The target is a bacterial iron-binding zinc finger CDGSH type domain-containing protein.

Target sequence: MAGQSPNPSATALTGPTTSTGKSSPARTRPLNAVTLTSATGVTIYDDRSRCAHSGNCTDNLASVFRMGTEPWIDARGAPVADVIRVVKTCPSGALSYTTEAGGEPEEGKRGPRVTVAVDAPYHTRGVQIVSGDGEPYDLRERQTLCRCGGSRNKPFCDGTHWYIGFKHQMGDANSKK

Starting antibody Fv, whose residues are marked VH or VL and numbered sequentially along each chain: VH: EVQLVESGGGLVQPGGSLRLSCAASEFTLSTYWMSWVRQAPGKGLEWVSVINGRGSTFYADSVKGRFTISRDSSKNTLYLQMNSLRAEDTAVYYCARTESRPVFAYWGQGTLVTVSS VL: DIQMTQPPSPLFASVGDRVTITCRASQSINSYLAWYQQKPGKAPKLLIYKASNLLSGVPSRFSGSGSETEFTLTISSLQPDDFATYYCQQNYGYPTTFGQGTKVEIK

Folding the sequences together gives this model.
Amino acid sequence: MAGQSPNPSATALTGPTTSTGKSSPARTRPLNAVTLTSATGVTIYDDRSRCAHSGNCTDNLASVFRMGTEPWIDARGAPVADVIRVVKTCPSGALSYTTEAGGEPEEGKRGPRVTVAVDAPYHTRGVQIVSGDGEPYDLRERQTLCRCGGSRNKPFCDGTHWYIGFKHQMGDANSKK
Amino acid sequence: EVQLVESGGGLVQPGGSLRLSCAASEFTLSTYWMSWVRQAPGKGLEWVSVINGRGSTFYADSVKGRFTISRDSSKNTLYLQMNSLRAEDTAVYYCARTESRPVFAYWGQGTLVTVSS
Amino acid sequence: DIQMTQPPSPLFASVGDRVTITCRASQSINSYLAWYQQKPGKAPKLLIYKASNLLSGVPSRFSGSGSETEFTLTISSLQPDDFATYYCQQNYGYPTTFGQGTKVEIK
């Protein structure tokens, strides 16, 4: 779970499509990587450098996210609603989308969230990540933060957690539920 | 189409070293997770090592400390440096592109390493 | 490590037969299982991942099923091109591991 092909996009200010903002921490790859265009009015953006290897895409919509085929994304392979639903499950924002109505909704307006997923990085939604010197990383609606300590792309997850056998342990704060 | 071509296999004595290469075409190797998978003659498959898109490396216990996976982005080439070779390292070594969770959709043709006196 | 066990080889079959190959995991692996075909002198070819997802370009006579610890690959009507060795692979737990293979041979 993690790793990489690589793109930020023209819609970075509204979501995790490619990033356009200035960032003090170095980017690991160019903003303008792979862009796919749908005949159905959805465009899928694929930033391989952000991929955490969750497998949610190929596991749950193989007609669109086609393992073993190049190009591996066919946006026409399912109804737009199914494409959007599955893209939104990409925890790192390596996959993102736009429609003719615009980019991804700002779900963080209902309040930012950090989810502590089982055996996985921290999943963030609507959270701005800021370096210790005050400079923001590129804004994305969905991001993953290293929890296992092994990422070489800190603060972000690079998939190392699976390969070092990182295991979720519930703290005593959750024992009352 | 995606292609992976291994080279560098051969006959080597126990304790010796070899470096395997895997040239990739039609994709940028450094943006994908890349693995070595080996198959002893007449036997099944064994995952050996992976390098992720950020350069993190992981190894099967059977090769840890003896093998080093690396890549050269300018040559679009993956490497496996194999040191302190043992007879049980005798195998065909495959280079494979590693998809989400390690599953291998693209393989090279393999290169044979024989460790024998 | 998670052990993957396949039945003893070879499995003898004739063209047109329905062939079922089983794979058992030493612990639950959810559905994180893949199937590969390998012919002599060739690299393995991925057929199925996540137990039942068929790769594009793989004939529809191949199917996969199962979950947890018991998995099957089925060839609904064996063709001459299908005589090969078949491997299962778990990708649930580190490290990923393979079964020993099941060779399908002509009867």
């Amino acid at each position: 779970m993690a790793g990489q092909s690589p793109n930020p996009s023209a819609t970075a200010l509204t979501g995790p499509t490619t990033s356009t903002g200035k960032s003090s921490p170095a980017r690991t790859r160019p903003l303008n990587a792979v862009t796919l265009t749908s005949a159905t009015g959805v465009t899928i953006y694929d930033d391989r450098s952000r991929c955490a290897h969750s497998g949610n895409c190929t596991d749950n919509l193989a007609s669109v996210f086609r393992m073993g085929t190049e190009p591996w994304i066919d946006a026409r392979g399912a109804p737009v609603a199914d494409v959007i639903r599955v893209v939104k499950t990409c925890p790192s924002g390596a996959l993102s989308y736009t429609t003719e109505a615009g980019g991804e909704p700002e779900e963080g307006k209902r309040g930012p969230r950090v989810t502590v997923a089982v055996d996985a990085p921290y999943h963030t939604r609507g959270v701005q990540i800021v370096s210790g010197d005050g400079e923001p990383y590129d804004l994305r609606e969905r991001q993953t933060l290293c929890r296992c300590g092994g990422s070489r792309n800190k603060p972000f997850c690079d998939g190392t957690h699976w390969y070092i056998g990182f295991k979720h342990q519930m703290g005593d704060a959750n024992s009352k539920k | 189409e995606v292609q992976l071509v291994e080279s560098g296999g051969g006959l080597v004595q126990p304790g010796g070293s070899l470096r395997l290469s895997c040239a990739a075409s039609e994709f940028t190797l450094s943006t994908y997770w890349m693995s070595w998978v080996r198959q002893a003659p007449g036997k099944g498959l064994e995952w050996v090592s992976v390098i992720n898109g950020r350069g993190s490396t992981f190894y099967a216990d059977s090769v840890k400390g003896r093998f080093t996976i690396s890549r050269d982005s300018s040559k679009n080439t993956l490497y496996l440096q194999m040191n302190s070779l043992r007879a049980e390292d005798t195998a065909v070594y495959y280079c494979a592109r590693t998809e989400s969770r390690p599953v291998f959709a693209y393989w090279g043709q393999g290169t044979l390493v024989t460790v024998s006196s | 490590d998670i052990q993957m066990t396949q039945p003893p080889s070879p499995l003898f079959a004739s063209v047109g037969d329905r062939v079922t190959i089983t794979c058992r995991a030493s612990q639950s692996i959810n559905s994180y299982l893949a199937w590969y075909q390998q012919k002599p002198g060739k690299a393995p070819k991925l057929l199925i991942y996540k137990a039942s997802n068929l790769l594009s370009g793989v004939p529809s006579r191949f199917s996969g099923s199962g979950s947890e610890t018991e998995f099957t690959l089925t060839i609904s009507s064996l063709q001459p091109d299908d005589f090969a060795t078949y491997y299962c692979q778990q990708n649930y737990g580190y490290p990923t591991t393979f079964g020993q293979g099941t060779k399908v041979e002509i009867k």

All structures and binding effects here are computed predictions, not measurements.

What does mutating VH tryptophan 33 to phenylalanine, in CDR-H1, do to the starting design?

Result: Predicted binding is essentially unchanged. The smaller ring loses a hydrogen bond to target His53 but still rests against His53, Gly159 and Tyr163, which suggests that the bond is dispensable. The starting sequence remains the working design.

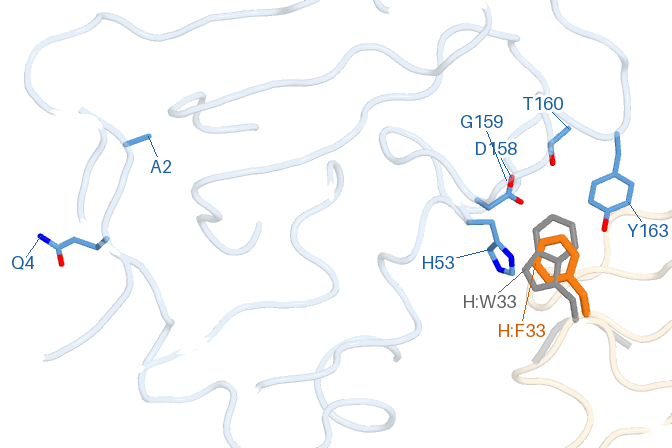
VH tryptophan 33 (gray) to phenylalanine (orange), with target residues including His53, Gly159 and Tyr163 in blue. Throughout, dashed lines are the polar contacts of just the one model drawn; the description keeps to bonds found in a majority of the models.

How does VH arginine 101 to lysine, in CDR-H3, fare?

Result: There is no appreciable change in predicted binding. Arginine only grazes target His53 and Trp162, whereas lysine keeps the positive charge and lies against Trp162. The closer contact brings no evident benefit, and arginine stays.

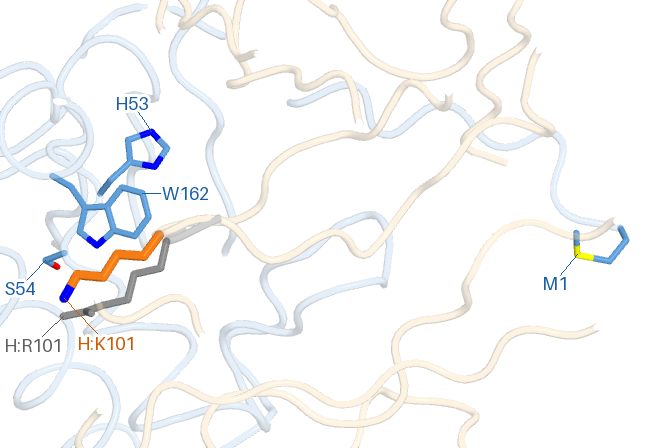
VH arginine 101 to lysine, near target His53, Ser54 and Trp162.

What happens when VH serine 56 to arginine, in CDR-H2, accompanies VH tyrosine 106 to arginine, in CDR-H3?

Result: Predicted binding improves, and both mutations enter the working design. VH Arg56 touches target Arg152 as serine did, despite their like charges. VH Arg106 keeps a hydrogen bond to the target's Gly68 backbone but loses those to Thr69 and Glu70.

Elsewhere, VH Tyr32 gains a hydrogen bond to target Glu70, VH Arg101 meets target Trp162, and VH Ala105 meets target Met67. These gains may outweigh the losses, but neither mutation can be credited alone.

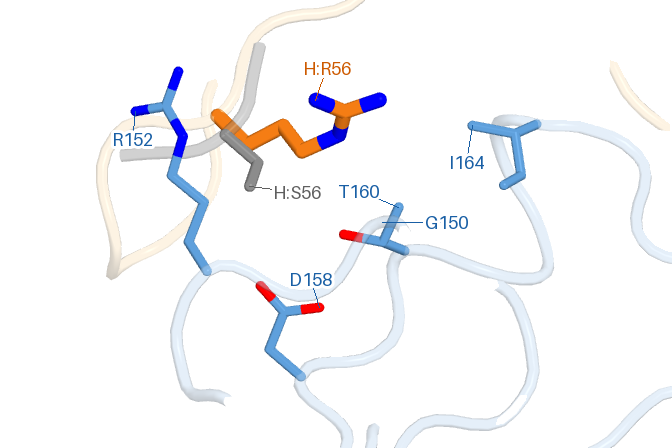
VH serine 56 to arginine, near target Gly150, Arg152 and Thr160.

What follows from VH phenylalanine 58 to tyrosine, in CDR-H2, with VH proline 102 to glycine, in CDR-H3?

Result: The pair reduces predicted binding and is dropped. Tyrosine preserves the ring's contacts with target Thr160, Tyr163 and Ile164 and adds a hydrogen bond to Thr160. Glycine gives up nearly all of proline's packing against target Trp162 and Tyr163. That loss and a looser loop are plausible causes, though the two mutations are not separated.

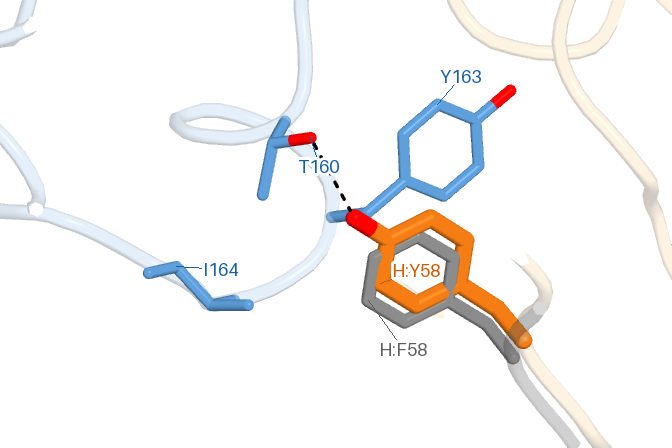
VH phenylalanine 58 to tyrosine, beside target Thr160, Tyr163 and Ile164.

What is the effect of VH arginine 54 to phenylalanine, in CDR-H2?

Result: This single mutation improves predicted binding and is carried forward. Arginine hydrogen bonds to target Asn153 and the Ser49 backbone, but also lies against the positively charged Arg152. Phenylalanine trades those bonds for broad contact with target Leu31, Ser49, Arg152, Asn153 and Asp158. The close approach of charges between VH Arg56 and target Arg152 also disappears. A neutral ring probably suits this patch by covering more surface with less crowding of positive charge.

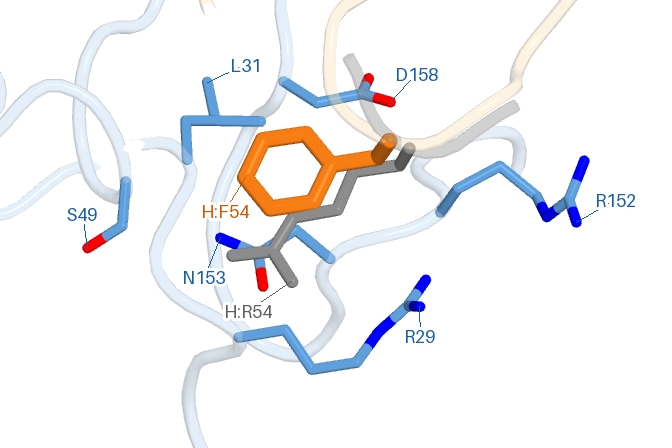
VH arginine 54 to phenylalanine, among target Leu31, Ser49, Arg152, Asn153 and Asp158.

How does a candidate with VH arginine 56 to aspartate and, in CDR-L3, VL tyrosine 94 to methionine compare?

Result: Predicted binding is reduced, so neither is kept. Aspartate forms a salt bridge with target Arg152, but it sits near the negative Asp158 and loses arginine's hydrogen bond to the Gly150 backbone. Methionine touches target Trp162 and Tyr163 as tyrosine did, without an aromatic ring. Either mutation could be responsible.

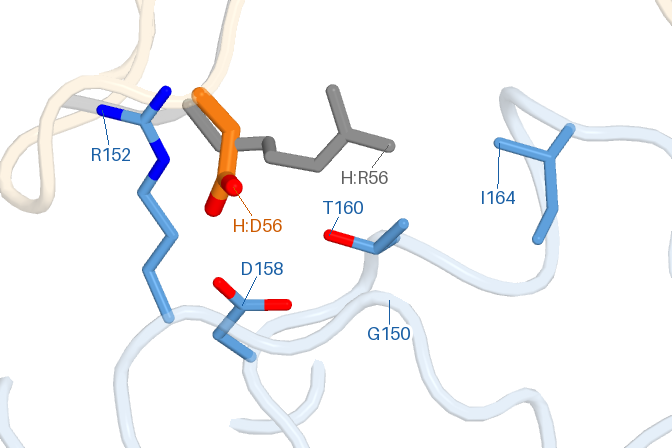
VH arginine 56 to aspartate, near target Gly150, Arg152 and Asp158.

What about VH arginine 56 to leucine on its own?

Result: Leucine reduces predicted binding, and arginine stays. The new side chain contacts target Arg152 and Thr160 but cannot hydrogen bond to the Gly150 backbone. Hydrophobic contact alone seems a poor substitute at this polar spot.

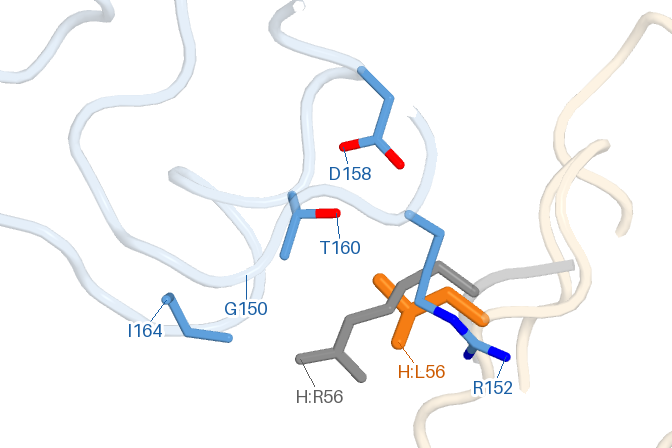
VH arginine 56 to leucine, near target Gly150, Arg152 and Thr160.

What comes of pairing VH arginine 56 to phenylalanine with VL leucine 55 to arginine, in CDR-L2?

Result: Predicted binding holds about level, and the working design stands. Phenylalanine leaves target Gly150 and Arg152 for Thr160, Tyr163 and Ile164, a more hydrophobic surface. VL Arg55 replaces leucine's packing against target Met67 with a hydrogen bond to its backbone. Gains and losses may cancel.

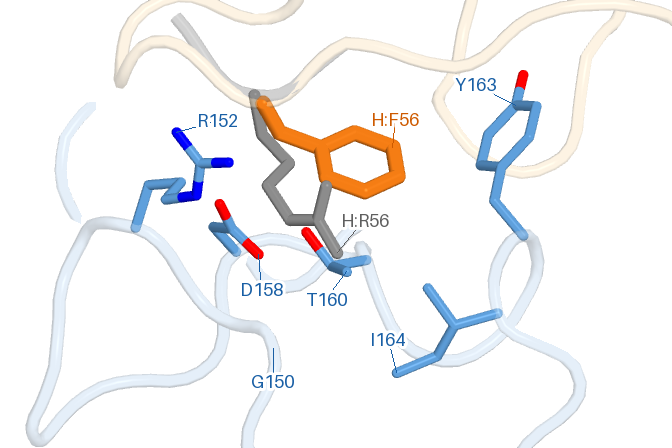
VH arginine 56 to phenylalanine, with target Arg152, Thr160, Tyr163 and Ile164.

What if VH phenylalanine 54 to arginine and VH arginine 106 to tyrosine restore two starting residues?

Result: Predicted binding falls, and the reversions are discarded. VH Arg54 exchanges the ring's broad coverage for contact with target Asn153 and Arg29, the latter a like charge. VH Tyr106 regains a hydrogen bond to the target's Thr69 backbone, while VH Tyr32 loses its bond to target Glu70. The decline fits the earlier preference for VH Phe54, although the tyrosine may contribute.

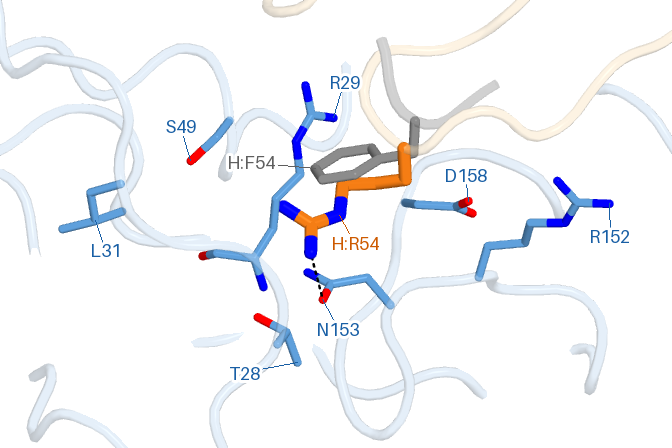
VH phenylalanine 54 to arginine, among target Arg29, Leu31, Arg152 and Asn153.

How does VH tryptophan 33 to phenylalanine fare alongside VH phenylalanine 58 to isoleucine?

Result: Together they improve predicted binding, and both join the working design. VH Phe33 again keeps its packing and loses the hydrogen bond to target His53. VH Ile58 holds target Tyr163 but releases Thr160 and Ile164. VH Arg56 gives up target Gly150 and picks up Thr160, and VH Asn52 gains a hydrogen bond to the target's Asp158 backbone.

Smaller side chains may let CDR-H2 settle more favorably. VH Phe33 alone makes little difference in the starting design, but that different background does not establish isoleucine as the cause.

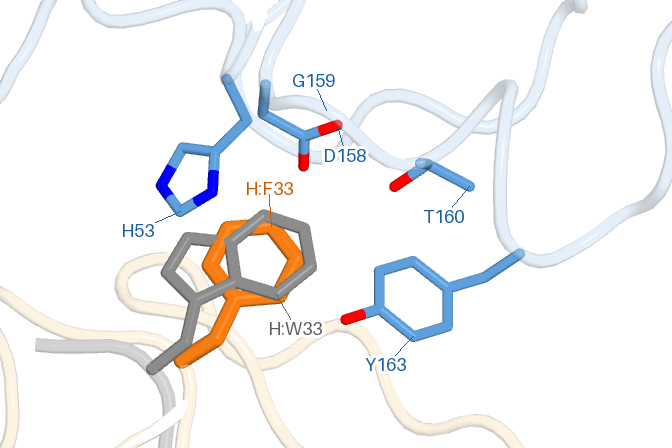
VH tryptophan 33 to phenylalanine, beside target His53, Gly159 and Tyr163.

What do VH isoleucine 58 to leucine and, in CDR-L3, VL proline 95 to arginine do together?

Result: They reduce predicted binding and are set aside. Leucine keeps target Tyr163 and adds Ile164. Proline only brushes target Trp162, and arginine finds no stable partner. VL Tyr92 and VL Tyr94 both lose their hold on that tryptophan, so proline may help by shaping the loop. VH Asn52 also loses its bond to the target's Asp158 backbone, leaving the cause uncertain.

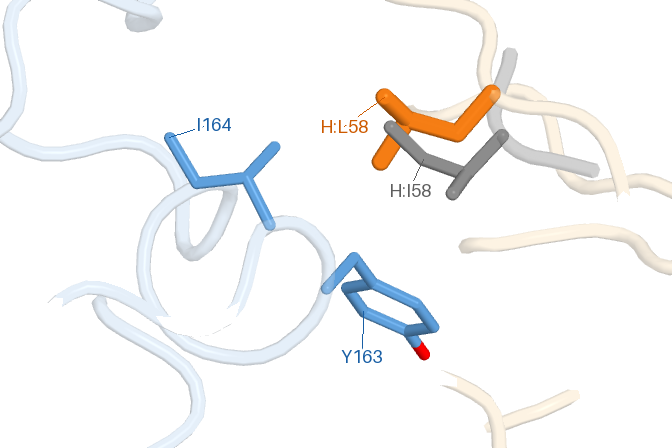
VH isoleucine 58 to leucine, beside target Tyr163 and Ile164.

How does the design respond to VH phenylalanine 27 to tyrosine, in CDR-H1, with VL tyrosine 94 to arginine?

Result: Predicted binding is much the same, and neither is adopted. VH Tyr27 loses phenylalanine's contact with target Glu70. VL Arg94 still touches target Trp162, reaches Ile164 and Gly165, and swaps packing against Tyr163 for a bond to its backbone. The new contacts may offset the lost ones.

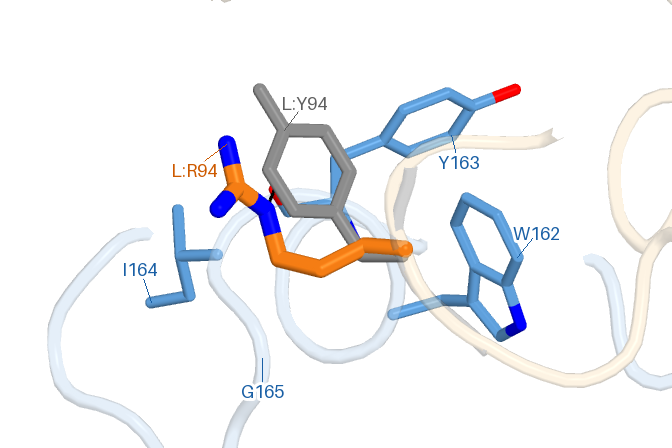
VL tyrosine 94 to arginine, along target Trp162, Tyr163, Ile164 and Gly165.

What happens with VH asparagine 52 to histidine, in CDR-H2, plus VL asparagine 91 to lysine, in CDR-L3?

Result: This candidate has reduced predicted binding, so both asparagines stay. VH Asn52 bonds to both the side chain and backbone of target Asp158; histidine loses the backbone bond and adds one to Thr160. VL Asn91 skims target Trp162, while lysine makes no lasting contact. VH Pro102, VL Tyr92 and VL Tyr94 all lose contacts with that tryptophan, a likely cost that cannot be assigned to either mutation.

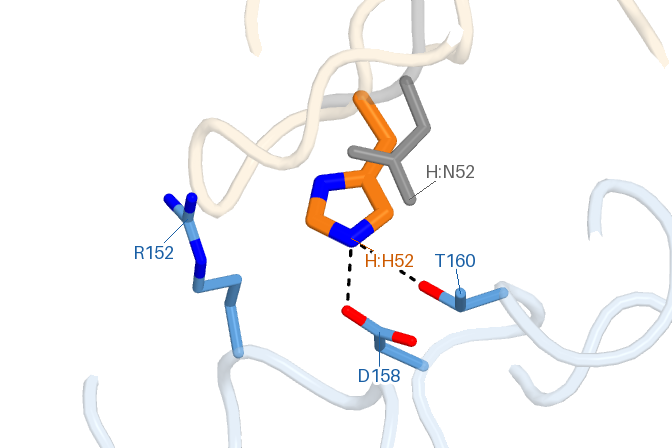
VH asparagine 52 to histidine, near target Arg152, Asp158 and Thr160.

Where does VH arginine 56 to tyrosine lead?

Result: Predicted binding declines, and arginine is retained. Tyrosine keeps the contacts with target Arg152 and Thr160 and adds Gly150, so its own packing does not explain the decline. One possible cost is that VH Asn52 trades its bond to the target's Asp158 backbone for one to Thr160.

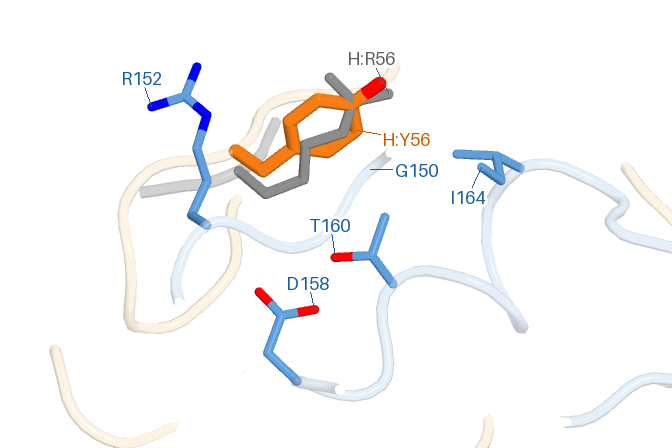
VH arginine 56 to tyrosine, near target Gly150, Arg152, Asp158 and Thr160.

What is the effect of VL tyrosine 49 to aspartate, in the framework, with VL glycine 93 to arginine, in CDR-L3?

Result: The combination reduces predicted binding and is not kept. Tyrosine lies against target Thr58 and Met67 and bonds to the Thr58 backbone. Aspartate retains only Met67 and brings a negative charge close to target Asp59. Where glycine scarcely reaches target Trp162, arginine forms a salt bridge with Asp119 but also meets the positive Lys167. Lost packing and charge repulsion probably outweigh the new bridge.

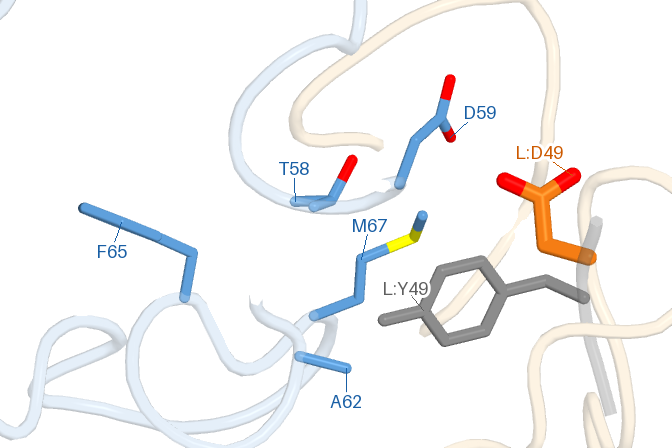
VL tyrosine 49 to aspartate, beside target Thr58, Asp59 and Met67.

How does VH serine 100 to glycine, in CDR-H3, fare with VL leucine 55 to phenylalanine?

Result: Predicted binding is effectively unchanged, and neither mutation is carried forward. Serine and glycine both make only glancing contact around target His53. VL Phe55 keeps leucine's contact with target Met67 and adds Gly68, while VH Asn52 loses its bond to the target's Asp158 backbone. The larger ring appears tolerated in this pairing.

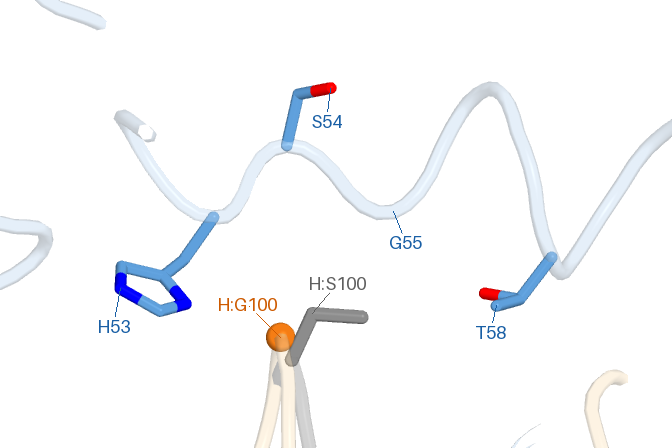
VH serine 100 to glycine, near target His53, Ser54, Gly55 and Thr58.

The best design overall carries five VH mutations: tryptophan 33 to phenylalanine, arginine 54 to phenylalanine, serine 56 to arginine, phenylalanine 58 to isoleucine and tyrosine 106 to arginine. Its predicted binding is greatly improved over the start, and its interface is modelled with confidence.

Final sequence: VH: EVQLVESGGGLVQPGGSLRLSCAASEFTLSTYFMSWVRQAPGKGLEWVSVINGFGRTIYADSVKGRFTISRDSSKNTLYLQMNSLRAEDTAVYYCARTESRPVFARWGQGTLVTVSS VL: DIQMTQPPSPLFASVGDRVTITCRASQSINSYLAWYQQKPGKAPKLLIYKASNLLSGVPSRFSGSGSETEFTLTISSLQPDDFATYYCQQNYGYPTTFGQGTKVEIK

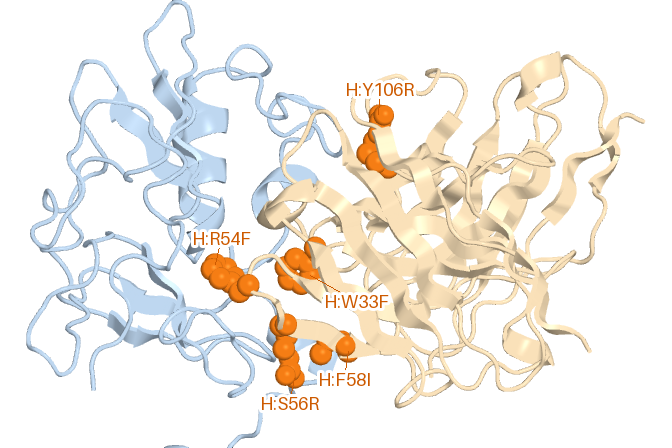
The final complex, with the target pale blue, the binder pale orange and the mutated side chains as orange spheres.

The predictions favor a binder that surrounds target Trp162 and Tyr163 with rings and hydrophobic side chains, here VH Phe33, VH Ile58, VH Pro102 and VL Tyr94. Around target Arg152 and Asp158, they favor a neutral aromatic at VH 54, the only improvement traced to a single mutation, and a compact hydrogen bonding residue at VH 52. At VH 56, arginine is preferred to leucine or tyrosine, although phenylalanine is tolerated in one pairing.

Across the rest of the modelled interface, VL Tyr49 and VL Leu55 cover target Met67, and VH Arg106 rests on target Gly68. VL Lys50 and VH Arg97, neither of them varied, form salt bridges with target Asp59 and Glu70 respectively.

The predictions generally disfavor candidates that strip contacts from target Trp162, replace VH Pro102 or VL Pro95, or put aspartate beside target Asp59 or Asp158, though this evidence comes from paired mutations. An added salt bridge or hydrogen bond does not by itself ensure better predicted binding.